# Reading a minibinder's interface with a glutamine methyltransferase

An aspartate sits on a strand of the target with an arginine as its immediate neighbor, placing opposite charges side by side. The surrounding site also includes helices that mix charged residues with exposed leucines. The target is release factor glutamine methyltransferase from Alphaproteobacteria, and the binder is a helical miniprotein of 63 residues.

Target sequence: MNMTEDTQRLRSLRQRAIARLVEAGINEAARDVDVLLEESLGLSALDFLLEPDQVVSQPCAEEFGRLLDRRLQREPVSQILGQRDFWSLRFKVTRDCLTPRPDSETLIEAALEALPDKTAPLDVIDFGTGSGCLLLSFLSEFPNARGTAVDLSRQALTIARENAQNLGYVERCHFLQSDWDAALPTDRRFDVVLCNPPYIGLHEAADLESDVREYEPHMALFAEEEGLREYRRLTEIIPRRIKPGGQVFLEIGHLQGAAVSELFAQTSAQNIRVLPDLAGRDRCVTFHF

Starting binder: MSERFREELSQRHARARRRLPNASPEERERMIAQHKRDVRAFAEANGVDDATRAIVEELLDGL

In silico complex, binder last:
């Protein structure tokens, strides 16, 4: 391991790292190694194709080694990097908030379809904002919108505020620690509701990847009543918080479309639709009032 | 290949790779397929020569 010249060549470093992750049983080891190399060394997959034998400095190799050791302990790549791309934006992430997932982009796509006037001065709330990824992605598409980011976790709101600052949207945001709408003024209402509630049933915990189960906040993942409790709460909350004609975009688990639609059919919600993500799995329930 | 194309290709590919680790296996497969289609369309729109197209395909095969 102390053959410094050979161990510092990019090809050798990469090959040894992949072998270590494969031996540890990590799926997609090559992809994980390459993401960690890009972040720690500033090198791309194209750099590897064109210059695979370039020398990596000792400090860079040591930094990569520290990141690789964290991955070997099953820490998710996004948490090792402290960042995640979502909707072509880069977000800070930590274990204090749910890491943004690509399938949640379905809510932003649904909003763009339902709200064609991108100049509208919309007032938007994101219930359970986490890292702020849904709200801030919405604001990137609607430059005259203003957002309220709500979360029970003060630590999540610290991350969301930092993301808003880094992306340049903080002047259009308000951050509120609240159990759903409890801290809002009685008469406060919004044009748009975004929400990705916890919806994984407690009995499904063993089916989660260990990276998710061990490194993401359980309050962001799990819900009682086979994953439906928070949707039932939202049937009481959303009607008193949405303006007439307001639009609602809820993320769901892929098997929950019918159940969630039926819950909101008991309200004055209209035009309830279930929309799929890129994999063709049900992902978003949308409606208006 | 032009420097502008090389830089844009690298950025698109890196972004796609950073999104993959937290996706489900099925979502990863669809994201990979979509990325390959997008990059091939990007290369076509830029009129790349056969040598550059071969490099693009080798890059995509490593995804």
């Amino acid at each position: 391991m102390n053959m410094t010249e050979d161990t510092q060549r990019l090809r050798s470093l990469r090959q040894r790292a992949i072998a270590r992750l494969v031996e540890a049983g990590i799926n997609e080891a090559a992809r994980d190694v390459d993401v960690l190399l890009e972040e720690s060394l500033g090198l791309s997959a194209l750099d590897f194709l064109l210059e695979p034998d370039q020398v990596v400095s000792q400090p860079c190799a040591e930094e990569f080694g520290r990141l690789l050791d964290r991955r070997l302990q099953r820490e998710p790549v996004s948490q090792i990097l402290g960042q995640r791309d979502f909707w072509s934006l880069r977000f800070k992430v930590t274990r204090d908030c749910l890491t943004p997932r690509p399938d949640s982009e379905t809510l932003i796509e649904a909003a763009l379809e339902a709200l064609p006037d991108k100049t509208a001065p919309l007032d938007v709330i994101d219930f359970g904002t986490g890292s702020g990824c849904l709200l801030l992605s919405f604001l990137s598409e609607f430059p005259n919108a203003r957002g309220t980011a709500v979360d029970l976790s003060r630590q999540a709101l610290t991350i969301a505020r930092e993301n808003a600052q880094n992306l340049g949207y903080v002047e259009r945001c308000h951050f509120l620690q609240s159990d759903w709408d409890a801290a809002l003024p009685t008469d406060r209402r919004f044009d748009v509701v975004l929400c990705n509630p916890p919806y994984i049933g407690l009995h499904e915990a063993a089916d989660l990847e260990s990276d998710v189960r061990e490194y993401e906040p359980h309050m962001a993942l799990f819900a009682e009543e086979e994953g439906l409790r928070e949707y039932r709460r939202l049937t009481e909350i959303i009607p008193r918080r949405i303006k007439p004609g307001g639009q609602v975009f809820l993320e769901i688990g892929h098997l929950q479309g019918a159940a969630v639609s039926e819950l909101f059919a008991q309200t004055s919600a209209q035009n309830i639709r279930v929309l799929p993500d890129l994999a063709g799995r049900d992902r978003c329930v949308t409606f208006h009032f | 290949m032009s420097e502008r194309f090389r830089e844009e290709l690298s950025q698109r590919h890196a972004r796609a790779r950073r999104r993959l680790p937290n996706a489900s296996p099925e979502e990863r497969e669809r994201m990979i397929a979509q990325h390959k289609r997008d990059v091939r369309a990007f290369a076509e729109a830029n009129g790349v020569d056969d040598a550059t197209r071969a490099i693009v395909e080798e890059l995509l095969d490593g995804l």

Every structure here is predicted, and every verdict on binding is computed from those structures rather than measured. Each round makes one replacement in the template, meaning the best design so far.

## The binder's tail and the far end of helix 1

Round 1 makes L63E, putting an acid at the binder's C-terminus. The starting design has no reliable placement on the target, so Leu63 has no assignable partners. The predicted effect is a looser hold. The variant cannot be placed reliably either, so contacts offer no explanation.

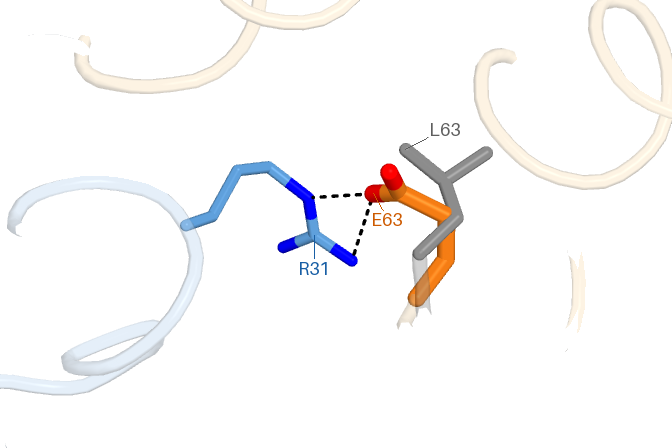
L63E is shown with the old side chain in gray, the new one in orange and target Arg31 in blue. Throughout, dashed lines are the polar contacts of just the one model drawn; a bond that most other predictions lack is treated as absent in the text.

Round 2 makes P21V in the loop after helix 1, where the proline's partners are likewise unknown. Predicted engagement of the target intensifies greatly, and this variant becomes the template. Val21 rests against target Val77. A hydrophobic contact may help seat the binder, as may freeing the backbone from proline's ring.

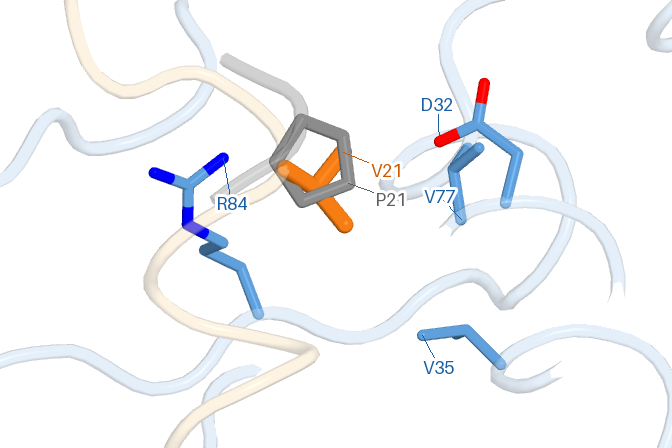
P21V is shown with target Asp32, Val35, Val77 and Arg84.

Round 3 makes L63A at a residue that now forms a backbone hydrogen bond to target Arg31. Against the template, the variant loses on predicted affinity. Ala63 keeps no consistent target contact, and binder Leu59 leaves target Leu49. Alanine has the same backbone groups, so leucine's bulk probably helps position the tail.

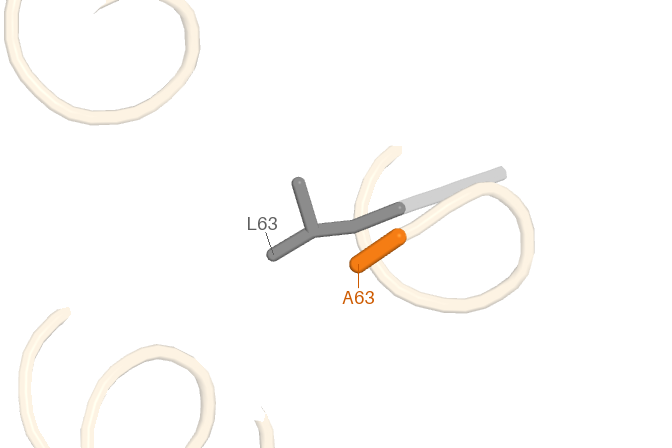
L63A is shown with no target residue near enough to draw.

Round 4 makes L20M in helix 1, where leucine lies against target Arg31. In the model, this appears to leave binding essentially unaffected, and the template stays. Met20 only grazes Arg31, while binder Asn22 gains a backbone hydrogen bond to target Arg101 and binder Arg28 pairs with target Glu28. The gains may offset the loss.

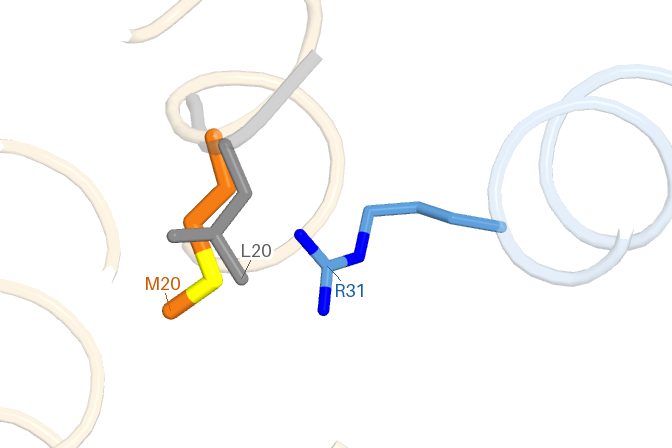
L20M is shown beside target Arg31.

Round 5 makes L63I, again replacing the leucine whose backbone bonds to target Arg31. Built into the template, it roughly preserves predicted binding and is not carried forward. Ile63 only brushes Arg31, and binder Ile55 loses target Leu50. Taken with the glutamate and alanine results, this suggests that a sizable hydrophobic side chain matters more here than the hydrogen bond.

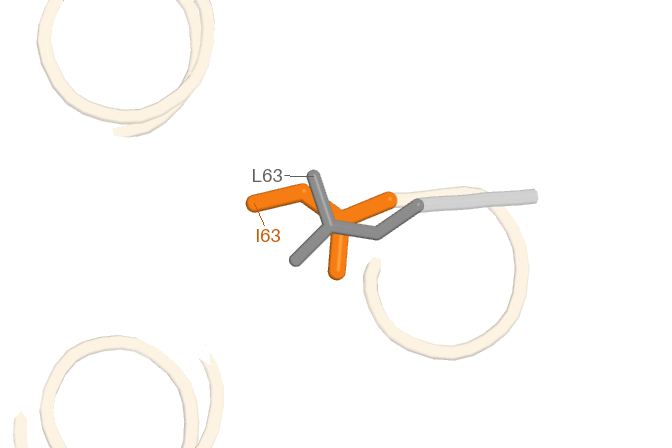
L63I is shown without target residues, none being close enough.

## Along helix 1 and into its loop

Round 6 makes S10L, removing a hydroxyl from a residue that hydrogen-bonds to target Ser44. The variant is predicted to bind worse. Leu10 contacts target Ser44 and Leu46, and binder Arg18 gains a salt bridge to target Glu39. However, binder Arg6, Ile55 and Leu59 lose their respective contacts with target Asp47, Leu50 and Leu49. The larger side chain may wedge the surfaces apart.

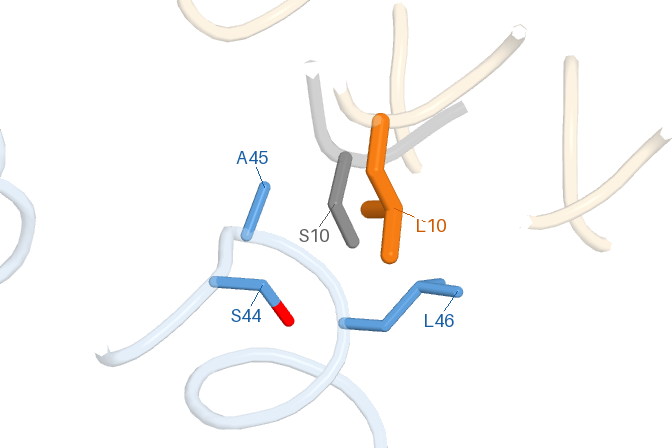
S10L is shown with target Ser44, Ala45 and Leu46.

Round 7 makes N22G in the loop, where asparagine leans on target Arg84. The computed hold is tighter, and Gly22 joins Val21 in the template. Glycine only skims target Arg84 and Arg101, but binder Val21 gains a backbone hydrogen bond to Arg84. Binder Arg28 also pairs with target Glu28, although binder Leu59 leaves target Leu49. Glycine's wider range of backbone angles plausibly lets the loop settle better.

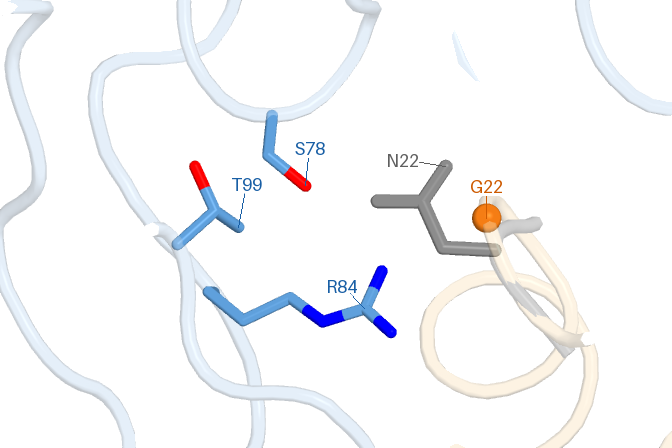
N22G is shown with target Ser78, Arg84 and Thr99.

Round 8 makes S10M, at a serine that in this template lightly touches target Ser44 and Leu46. Modeled engagement wanes. Met10 presses against both residues, as leucine did. Two larger hydrophobic residues now add local contact yet rank lower, suggesting that this spot suits something small and polar.

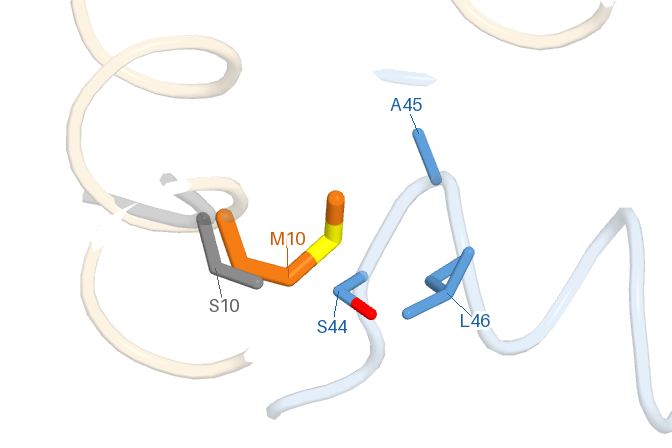
S10M is shown with target Ser44, Ala45 and Leu46.

## Facing target Glu38 and Asp85

Round 9 makes R18E in helix 1. Arg18 forms salt bridges with target Glu38 and Asp85 and lies against target Arg90 despite their shared charge. Against the template, the variant loses heavily on predicted affinity. Glu18 pairs with Arg90 and makes backbone-mediated hydrogen bonds with target Arg84 and Asp85, while binder Arg17 shifts from target Asp34 and Ala45 to Arg31. The likely cost is losing both original bridges and placing an acid beside Asp85.

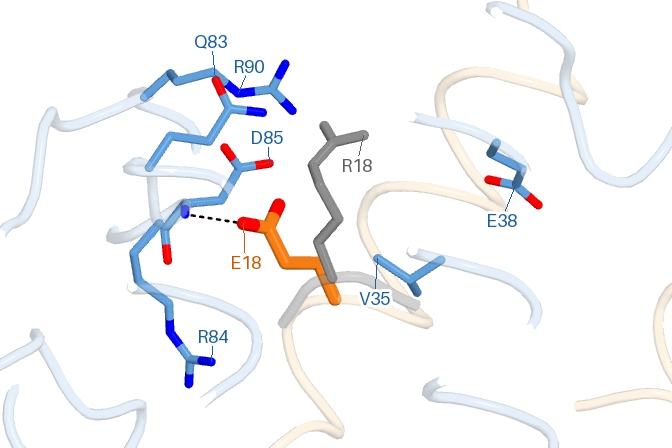
R18E is shown with target Glu38, Arg84, Asp85 and Arg90.

Round 10 makes R18Y, exchanging the same doubly bridged arginine for a neutral ring. In the model, this appears to impair binding severely. Tyr18 lies against target Leu81, Gln83, Asp85 and Arg90 but forms no salt bridge. Broad contact seems a poor substitute for a positive charge between two acids.

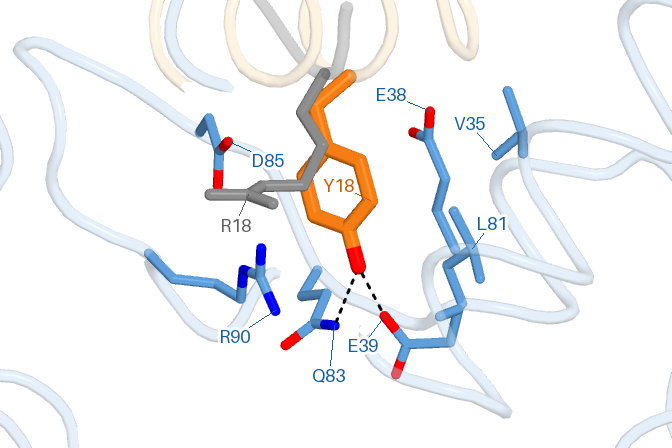
R18Y is shown with target Glu38, Leu81, Gln83, Asp85 and Arg90.

Round 11 makes R17M next door. Arg17 contacts target Asp34, Val35 and Ala45 and forms its own salt bridge to Glu38. Introduced into the template, the replacement tightens predicted binding and is kept. Met17 settles against target Arg31, while binder Arg6, Leu9 and Arg18 gain contacts with target Leu50, Leu46 and Val35, respectively. Perhaps two adjacent arginines crowd Glu38, and removing one lets the helix seat better along its length.

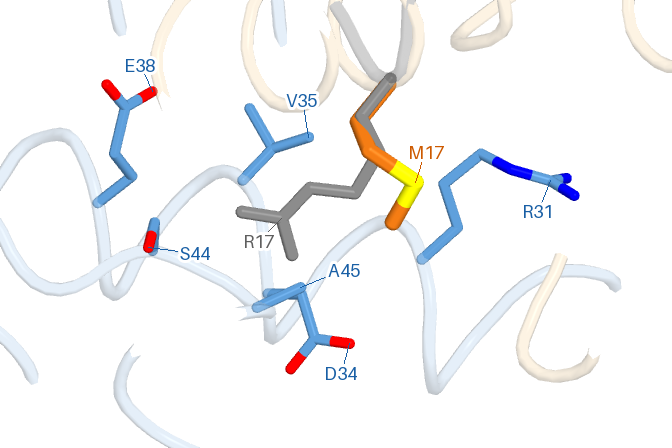
R17M is shown with target Arg31, Asp34, Val35, Glu38 and Ala45.

## The target's leucine patch

Round 12 makes L59M in helix 3, where leucine sits against target Ala45 and Leu46. The variant is expected to bind worse. Met59 keeps Leu46 but trades Ala45 for target Leu49. The contacts alone do not explain the drop, though branched leucine may fit more snugly than flexible methionine.

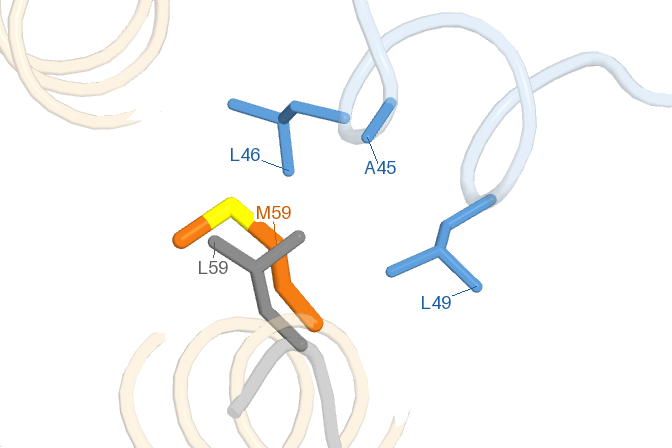
L59M is shown with target Ala45, Leu46 and Leu49.

Round 13 makes R6V early in helix 1, where arginine pairs with target Asp47 and lies along Leu50. The modeled hold is looser. Val6 touches only target Leu46. Binder Leu59 regains target Leu49, but binder Arg18 loses a backbone hydrogen bond to target Arg84, and binder Val21 leaves target Arg31. Arginine probably suits this mixed surface because it offers both a charged tip and a long aliphatic stem.

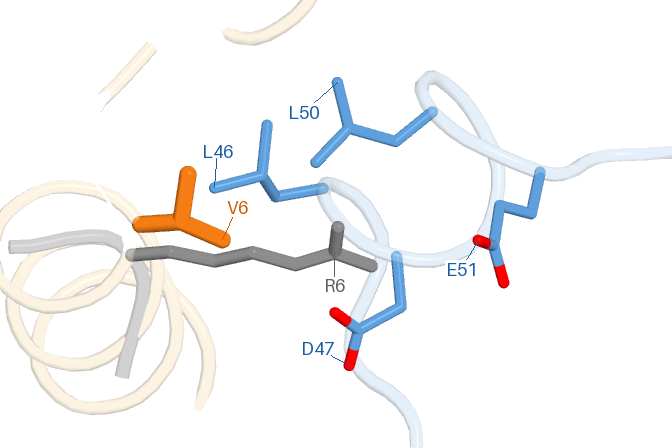
R6V is shown with target Leu46, Asp47, Leu50 and Glu51.

## The target strand around Asp85

Round 14 makes R15E in helix 1. Arg15 lies against target Asp85, forms a salt bridge with it and hydrogen-bonds to the backbone of target Trp87. Predicted engagement wanes. Glu15 keeps none of these interactions and brings its negative charge near Asp85. Binder Arg18 also loses target Val35 and Arg84, and binder Val21 loses target Arg31, suggesting that repulsion shifts the neighboring segment.

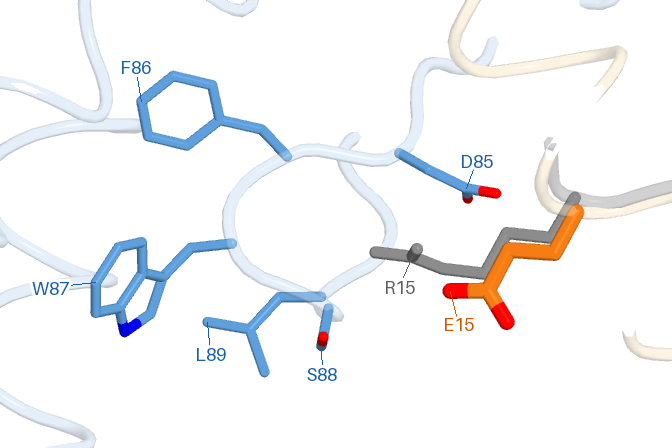
R15E is shown with target Asp85, Phe86, Trp87, Ser88 and Leu89.

Round 15 makes R18E again, now alongside Met17. Here Arg18 bridges target Glu38 and Asp85, touches Val35 and Arg90, and forms a backbone hydrogen bond to Arg84. Against the template, the variant loses on computed affinity. Glu18 keeps the backbone bond, touches target Leu81 and pairs with Arg90, while binder Arg15 loses target Trp87 and approaches Arg90. Once more, one new salt bridge seems unable to repay two lost ones plus repulsion from Asp85.

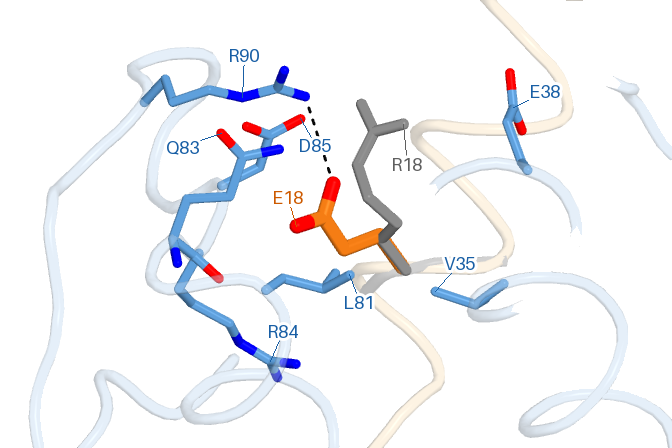
R18E is shown with target Val35, Glu38, Leu81, Arg84, Asp85 and Arg90.

## From target Glu38 to Leu49

Round 16 makes A14Q in helix 1, where alanine just reaches target Glu38. The modeled replacement appears to impair binding. Gln14 contacts target Glu38 and Ser44 and hydrogen-bonds to the Ala45 backbone, and binder Ser10 gains target Leu46. Farther away, binder Arg18, Val21 and Glu26 lose their links to target Arg84, Arg31 and Arg281, respectively. As at position 10, extra bulk may gain local contact at the expense of overall fit.

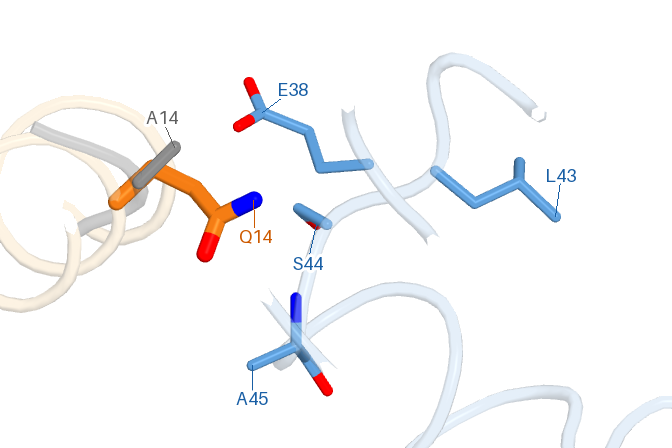
A14Q is shown with target Glu38, Leu43, Ser44 and Ala45.

Round 17 makes E58A in helix 3, where glutamate rests on target Leu49. Placed in the template, it roughly preserves predicted binding and is not adopted. Ala58 still touches Leu49, so the contact probably needs only the base of the side chain.

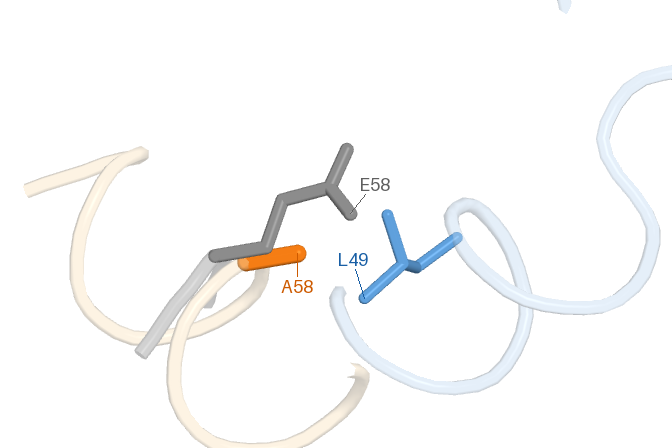
E58A is shown beside target Leu49.

## The whole interface

The best design of the series carries R17M/P21V/N22G. It ranks far above the start in predicted binding, and its interface is modeled with confidence.

Final binder: MSERFREELSQRHARAMRRLVGASPEERERMIAQHKRDVRAFAEANGVDDATRAIVEELLDGL

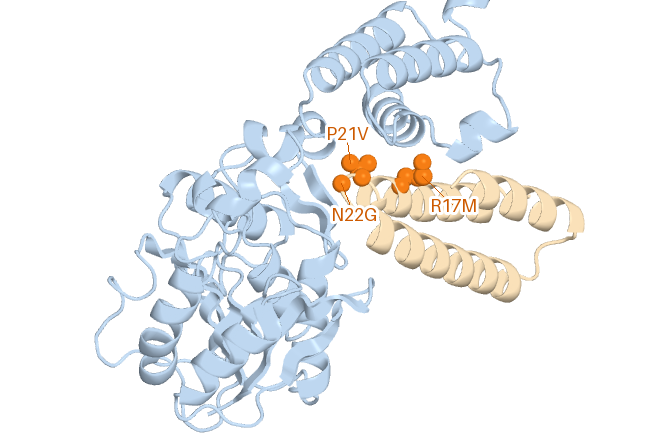
The final complex is shown with the target in pale blue, the binder in pale orange and the R17M/P21V/N22G positions as orange spheres.

The predictions favor a binder whose first helix presents arginines to the target's acids: Arg18 between target Glu38 and Asp85, Arg15 at Asp85, and Arg6 at target Asp47. Positive charge is not preferred everywhere, since methionine outranks arginine at binder position 17. In the following loop, they favor valine at 21 against target Val77 and glycine at 22.

The models also prefer small residues at binder positions 10 and 14, leucine at 59 against target Ala45 and Leu46, and a bulky hydrophobic residue at 63. Binder position 20 tolerates methionine, and 58 tolerates alanine. They argue against acids at binder positions 15, 18 and 63, against trading the arginines at 6 and 18 for uncharged contact, and against added bulk where helix 1 passes target Ser44.